An aspartate sits on a loop of this target, a GTP-binding protein from Streptomyces, offering a negative charge and hydrogen-bond acceptors. The starting 77-residue minibinder meets it with a helix, while a binder strand pairs with the target's first strand. Every structure and effect here is a computed prediction, untested by experiment.

Target: MGTTTISKVVVIGDGGVGKTTFLNKVGVPAKGKYVSSHGAQVVPVYMTTNIGDIEFQCWDTAGQEKFGGLRDGFFIQTTGVILMFDVTSLASYQALPAWYEQVERVSDGDVFSAVVVGNKADAQERAVSADRLTFHLDKGLPYCEVSALAGTNLGEPFIWLARDLTGRRDMALVP

Starting binder: QRPMYAITIRLRGASEAQASRVARRLQRELRRNGLRDVRVTVVPGDPPELDVLVPTDAPLRIRKRILRIIFRVLEES

Modelled complex:
């Protein structure tokens, strides 16, 4: 008997950091996507693990960033959050504290499952050097870098979220 | 009358009897953990599904506890 548990994730970060490109690359083909009742594109991401499968229903916040933050409705029923920035854009990194405050407000004092993701790691020139990468350390959050363009490490944010949500540190992707 | 949402679990390759057994075990474990407002239902189909019905106002720590119980029961099943 195989099992698939379905869980909601919200992807947040400044416009242009590559949220939609990332989800389109790691997620299902266009036919599996839909628009939520709150207007967000939802992209299923399937993970096969050594402990059971997870379908993350990822809410893409692209196009919502400019309205002074996200509506609380985007976080209803969410189990985790991906905070994304662009390693070539210092401004997108410096915006992370404000995005995290939105998460903290909706968490109501609970520890929220979150991962910080640096996108465009394939870029020749970084604006966010290694010595600037302190936000995740200050908040006690996991950090990983991905390249949506190159298709590298796309599963890493999800395995981090899965481990935190299940309490199973031995959870891993299986081929 | 509390609004509810479902955490859905697909039970690939399960019989109806297996799905019912997992649902009863999951319901028991949720109640043992003080989660009496959470209900487990079997959704017939191929594959059968379980809907774990959770109040929409459940705090994040409660939603995470529910997921941890789900994964523990599924691993043992």
């Amino acid at each position: 008997m195989g099992t698939t548990t379905i869980s909601k994730v919200v992807v947040i970060g400044d416009g242009g950091v590559g949220k939609t490109t990332f989800l389109n690359k790691v997620g299902v083909p266009a036919k599996g996507k839909y628009v939520s009742s709150h207007g967000a594109q939802v992209v299923p991401v399937y993970m096969t693990t050594n402990i059971g499968d997870i379908e993350f229903q990822c809410w893409d916040t692209a196009g919502q960033e400019k309205f002074g933050g996200l509506r609380d409705g985007f976080f209803i029923q969410t189990t985790g959050v991906i905070l994304m920035f662009d390693v070539t854009s210092l401004a997108s990194y410096q915006a992370l504290p404000a995005w995290y405050e939105q998460v903290e407000r909706v968490s109501d004092g609970d520890v929220f499952s979150a991962v910080v993701v640096g996108n465009k790691a394939d870029a020749q020139e970084r604006a966010v050097s290694a010595d600037r990468l302190t936000f995740h350390l200050d908040k006690g959050l996991p950090y990983c870098e991905v390249s949506a363009l190159a298709g590298t490490n796309l599963g890493e944010p999800f395995i981090w979220l899965a481990r935190d949500l299940t309490g199973r540190r031995d959870m891993a992707l299986v081929p | 009358q509390r609004p509810m949402y479902a955490i859905t679990i697909r039970l690939r390759g399960a019989s109806e009897a297996q799905a019912s057994r997992v649902a009863r075990r999951l319901q028991r474990e949720l109640r043992r953990n003080g989660l009496r407002d959470v209900r487990v239902t079997v959704v017939p189909g191929d594959p059968p599904e379980l809907d774990v019905l959770v109040p929409t106002d459940a705090p994040l720590r409660i939603r995470k506890r529910i997921l941890r119980i789900i994964f523990r029961v599924l691993e043992e099943s």

Each variant mutates the baseline, the best binder so far.

## The pairing strand

What does Ile7→Val/Leu11→Glu do? The predicted effect is strongly negative, leaving no reliable binding pose. Ile7 only grazes the target, while Leu11 rests against target Thr3, where a charge may fit poorly.

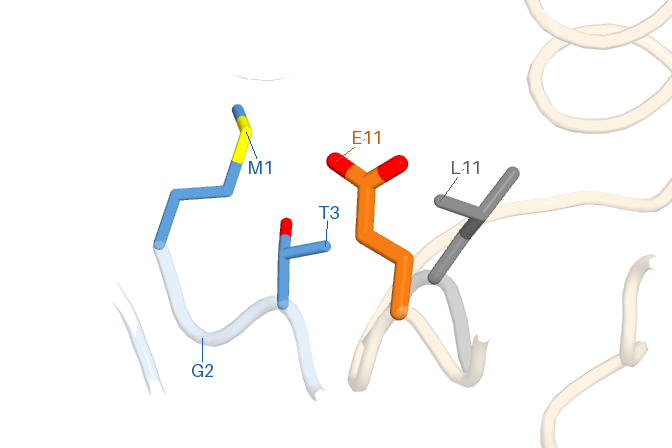
Leu11→Glu near target Met1, Gly2 and Thr3, with the old side chain gray, the new one orange and target residues blue. These views use one predicted model apiece and draw its polar contacts as dashes; some don't hold up in repeat predictions, and the text doesn't count them.

## Basic side chains

How does Arg12→Asn/Arg61→Lys/Lys64→Val fare? It is predicted to weaken binding sharply, and placement becomes uncertain. The original residues form salt bridges with target Asp53, Asp110 and Asp164, respectively. Asparagine and valine cannot, which may explain the loss.

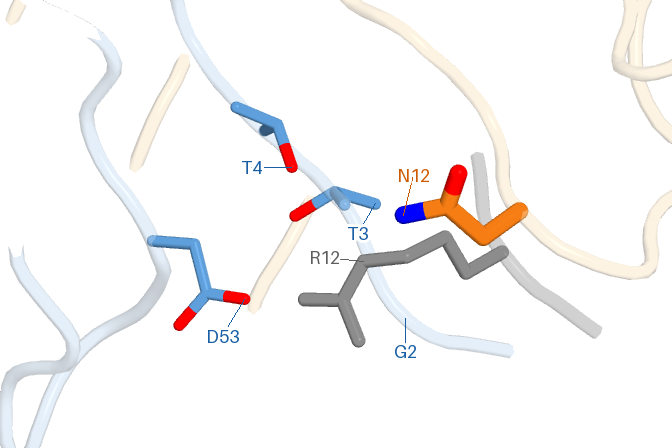
Arg12→Asn beside target Gly2, Thr3, Thr4 and Asp53.

## An aromatic and prolines

What about Arg10→Tyr/Leu60→Pro/Glu75→Pro? This is computed to be favorable and becomes the baseline. Tyr10 trades a salt bridge with target Glu55 for contact with target Thr4 and Ile6. Pro60, whose ring suits the start of a helix, touches target Ser107 as well as Asp110 and Phe112. Pro75 gives up the bridge to target Arg168. The individual contributions cannot be separated.

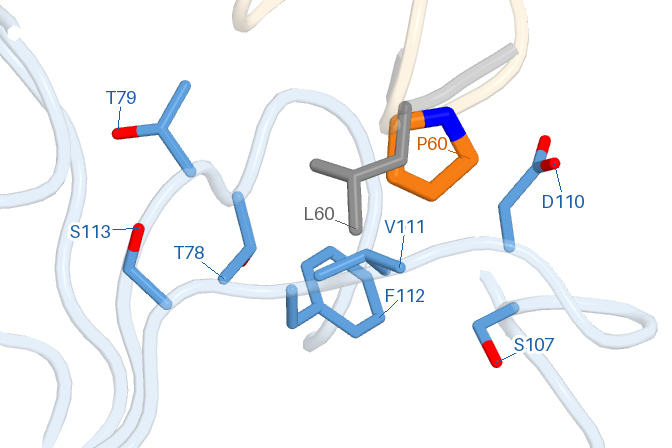
Leu60→Pro near target Ser107, Asp110 and Phe112.

## Near the chain ends

Where does Tyr5→Lys/Pro75→Thr lead? The predicted effect is very negative, with no dependable pose. Pro75 has no lasting target contact here, whereas Tyr5 leans on target Gln77, so losing the ring is a plausible cause.

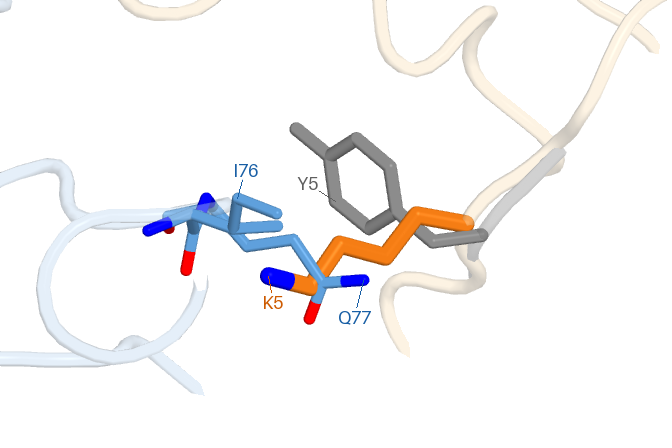
Tyr5→Lys, laid onto the earlier pose, beside target Ile76 and Gln77.

## Helix arginines

What follows from Tyr5→Phe/Arg63→Lys/Arg68→Ser? It is computed to be highly unfavorable, and the binder cannot be placed reliably. In the baseline, Arg63 hydrogen-bonds to the backbone of target Thr78, and Arg68 forms a salt bridge with target Asp164. Serine, short and neutral, cannot replace that bridge.

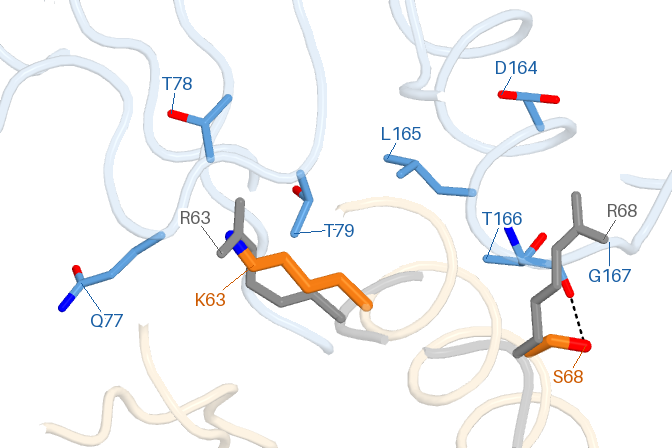
Arg68→Ser and Arg63→Lys near target Gln77, Thr78, Asp164 and Thr166.

## A charge reversal

How about Arg12→Glu/Arg63→Lys/Phe71→Met? Binding is predicted to weaken greatly, again without a trustworthy pose. Glu12 would face the like charge of target Asp53. Methionine also replaces a ring nestled among target Thr5, Ile51, Ile54 and Thr166. Either could be costly.

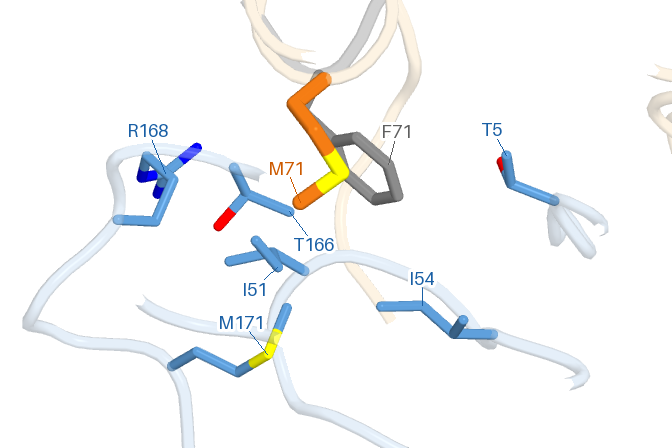
Phe71→Met, laid onto the earlier pose, among target Thr5, Ile51, Ile54 and Thr166.

## Strand and tail

What does Tyr5→Phe/Thr8→Glu/Ser77→Asn bring? The predicted effect is positive, and these mutations carry forward. Phe5 still meets target Gln77, so the hydroxyl seems dispensable. Glu8 keeps the backbone pairing with target Ile6. Asn77 adds a hydrogen bond to the backbone of target Thr49, a possible source of the gain.

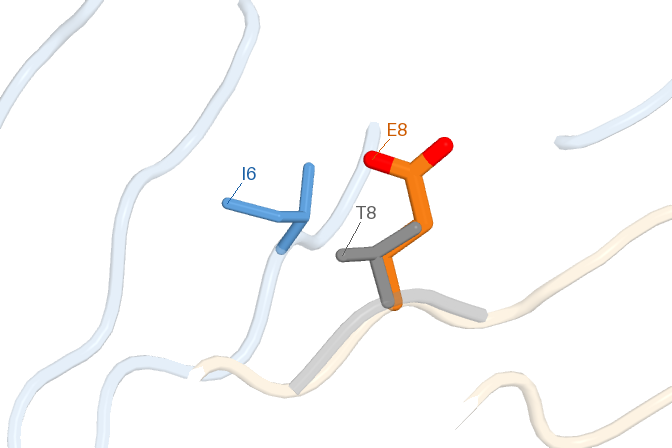
Thr8→Glu beside target Ile6.

## Helices and tail

And Val22→Ile/Arg68→Ser/Pro75→Glu? The result is computed to be strongly unfavorable, and the pose shifts. Ile22 contacts target Met1 and Glu75 bridges to target Arg168, but Ser68 loses the link to target Asp164, bonding instead to the backbone of target Thr166. Both variants with Ser68 fare badly, suggesting that the arginine matters.

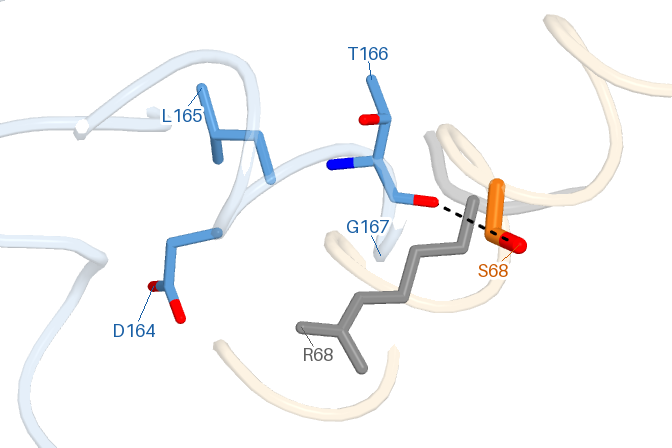
Arg68→Ser near target Asp164, Leu165, Thr166 and Gly167.

## Around the aspartate

What happens with Phe5→Leu/Pro59→Tyr/Arg61→Glu? The variant is predicted to weaken binding severely and has no convincing pose. Leu5 removes the ring beside target Gln77, while Tyr59 and Glu61 bring bulk and negative charge to target Asp110. Repulsion is one likely contributor.

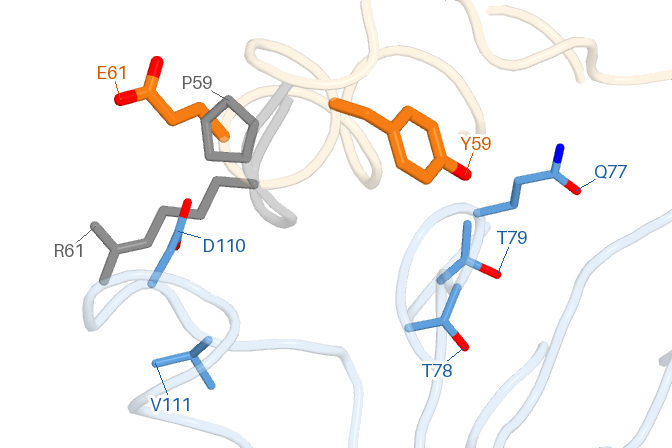
Pro59→Tyr and Arg61→Glu, laid onto the earlier pose, near target Gln77, Asp110 and Val111.

## Along the strand

How does Glu8→Ile/Tyr10→Ala compare? Its predicted effect is strongly negative. Both positions keep their backbone pairing, and Ile8 still touches target Ile6, but Ala10 no longer does. Some helix-end contacts with target Asp110 and Val111 also disappear. Strand pairing alone appears insufficient.

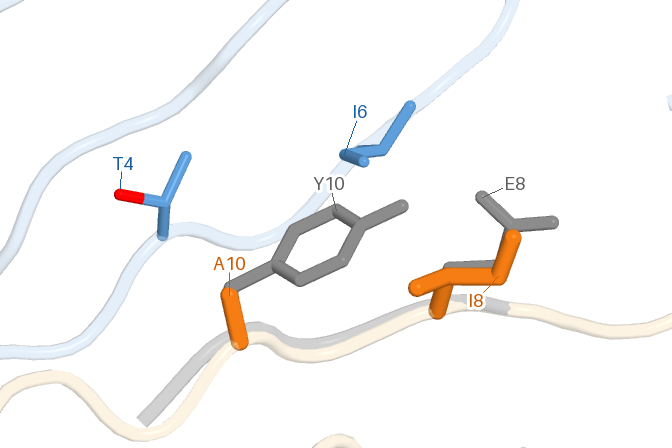
Tyr10→Ala and Glu8→Ile beside target Thr4 and Ile6.

## Polar replacements

What comes of Ile9→Thr/Pro59→Arg? The pair is predicted to strengthen binding and becomes the baseline. Thr9 stays against target Thr5 and adds a hydrogen bond to it. Arg59 turns simple contact with target Asp110 into a salt bridge. Both plausibly match their polar partners better.

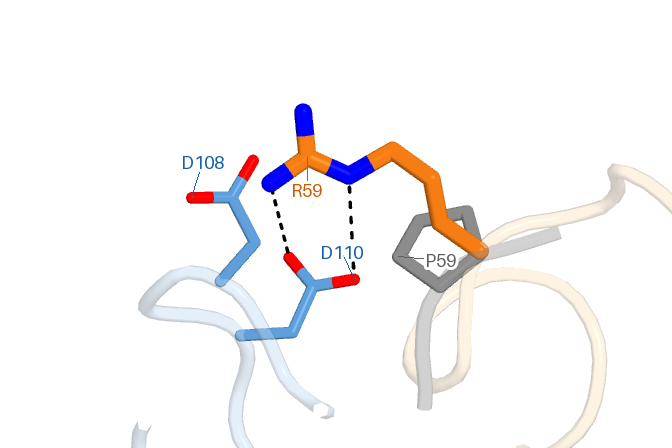
Pro59→Arg near target Asp108 and Asp110.

## Redistributing charge

What does Glu49→Arg/Arg61→Ser/Arg63→Lys change? The outcome is computed to be favorable, and all are kept. Ser61 swaps a salt bridge with target Asp110 for a hydrogen bond, perhaps affordable because Arg59 now supplies the charge. Lys63 loses the bond to target Thr78, and position 49 has no stable target contact before or after. The contacts do not explain the gain.

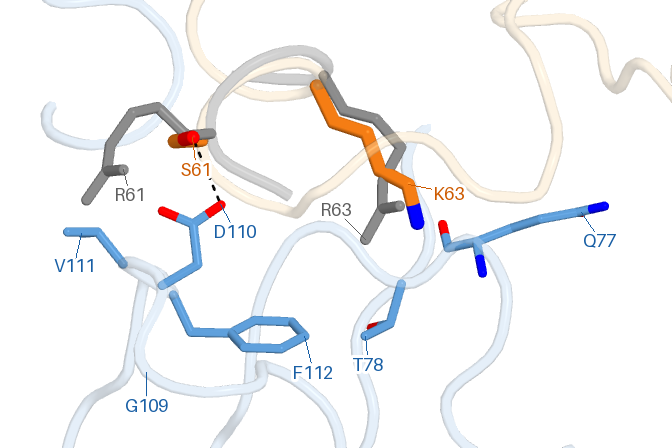
Arg61→Ser and Arg63→Lys near target Gln77, Thr78 and Asp110.

## The strand's end

What is the effect of Leu11→Tyr/Arg12→Gln/Gly13→Leu? It is predicted to weaken binding drastically, and the binder moves. Tyr11 leaves target Thr3 and merely brushes target Ile51, while Gln12 and Leu13 hold no lasting contact. Glu8 also unpairs from target Ile6, suggesting that the strand comes loose.

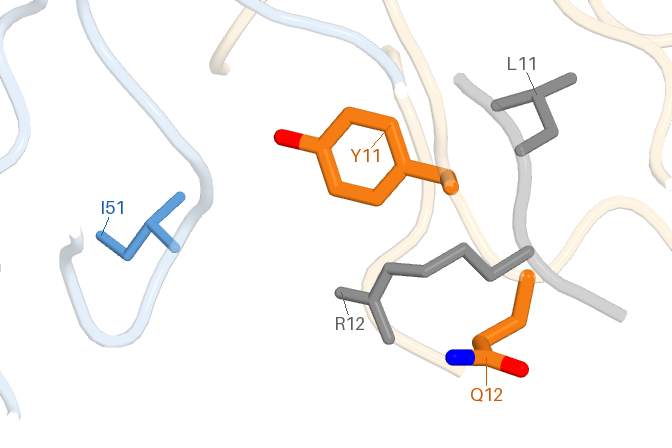
Arg12→Gln and Leu11→Tyr near target Ile51, with the old binder laid onto the new pose.

## Moving the bulk

How does Tyr10→Asn/Arg12→Ala/Ala14→Phe do? The predicted effect is negative. Phe14 touches target Thr3 as well as Met1, but Asn10 loses target Ile6, and Ala12 retains only its backbone pairing with target Gly2. The new ring apparently cannot compensate.

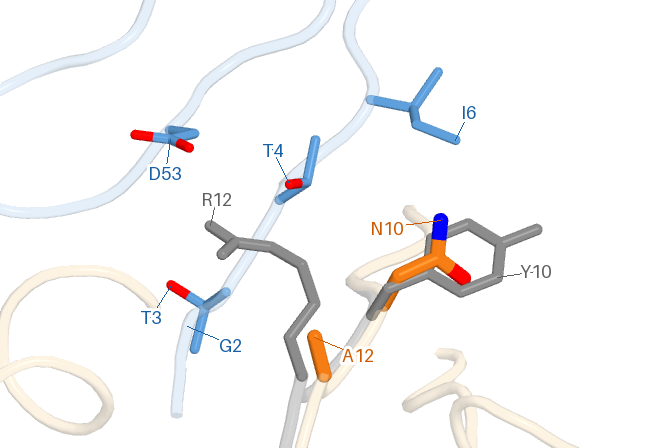
Arg12→Ala and Tyr10→Asn near target Gly2, Thr4, Ile6 and Asp53.

## Strand and helix together

What about Tyr10→Gln/Ser61→Lys/Leu67→Val? This is computed to be highly unfavorable. Gln10 loses contact with target Ile6, and Lys61 touches target Asp110 without serine's hydrogen bonds. The shorter Val67 keeps target Leu165 but exchanges Thr79 for Thr166. Any of these could contribute.

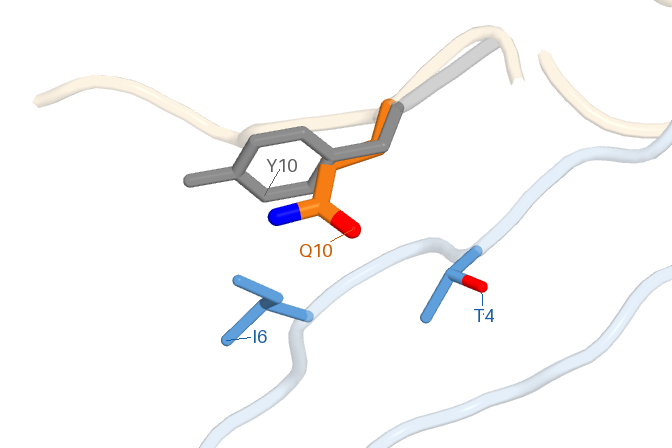
Tyr10→Gln beside target Thr4 and Ile6.

## What the target wants

The best design is the baseline set by Glu49→Arg/Arg61→Ser/Arg63→Lys, with a confidently modelled interface and predicted binding far stronger than the start's.

Final binder: QRPMFAIETYLRGASEAQASRVARRLQRELRRNGLRDVRVTVVPGDPPRLDVLVPTDARPSIKKRILRIIFRVLPEN

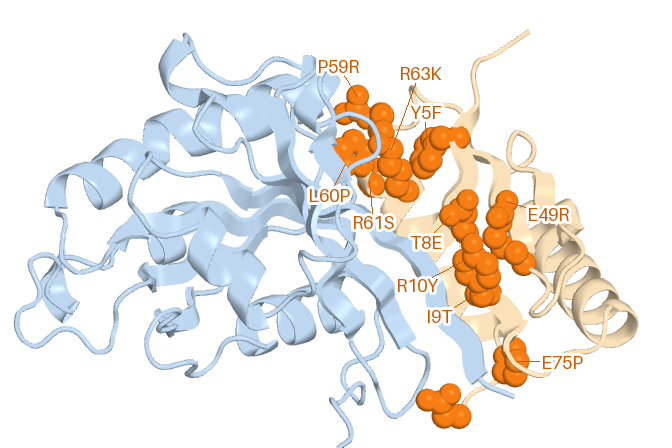
The final complex, target pale blue and binder pale orange, with side chains that differ from the start as orange spheres.

Because mutations came in groups, preferences at single positions are inferences. The predictions favor a binder strand paired with target Gly2, Thr4 and Ile6. Along it, they favor an aromatic at position 5 against target Gln77, Thr9 bonding to target Thr5, Tyr10 covering target Ile6, Leu11 on target Thr3 and Arg12 reaching target Asp53.

Around the helix, they favor positive charge facing the target's aspartates: binder Arg59 for Asp108 and Asp110, and binder Lys64 and Arg68 for Asp164. Compact Pro60 and hydrogen-bonding Ser61 fit beside target Asp110. Hydrophobic Leu67 covers target Leu165, Phe71 settles by target Ile54 and Met171, and Asn77 ties the tail to target Thr49.

The predictions argue against replacing binder Arg12, shrinking Tyr10 or Arg68, removing the ring at position 5, or pointing an acidic side chain at the target's aspartates.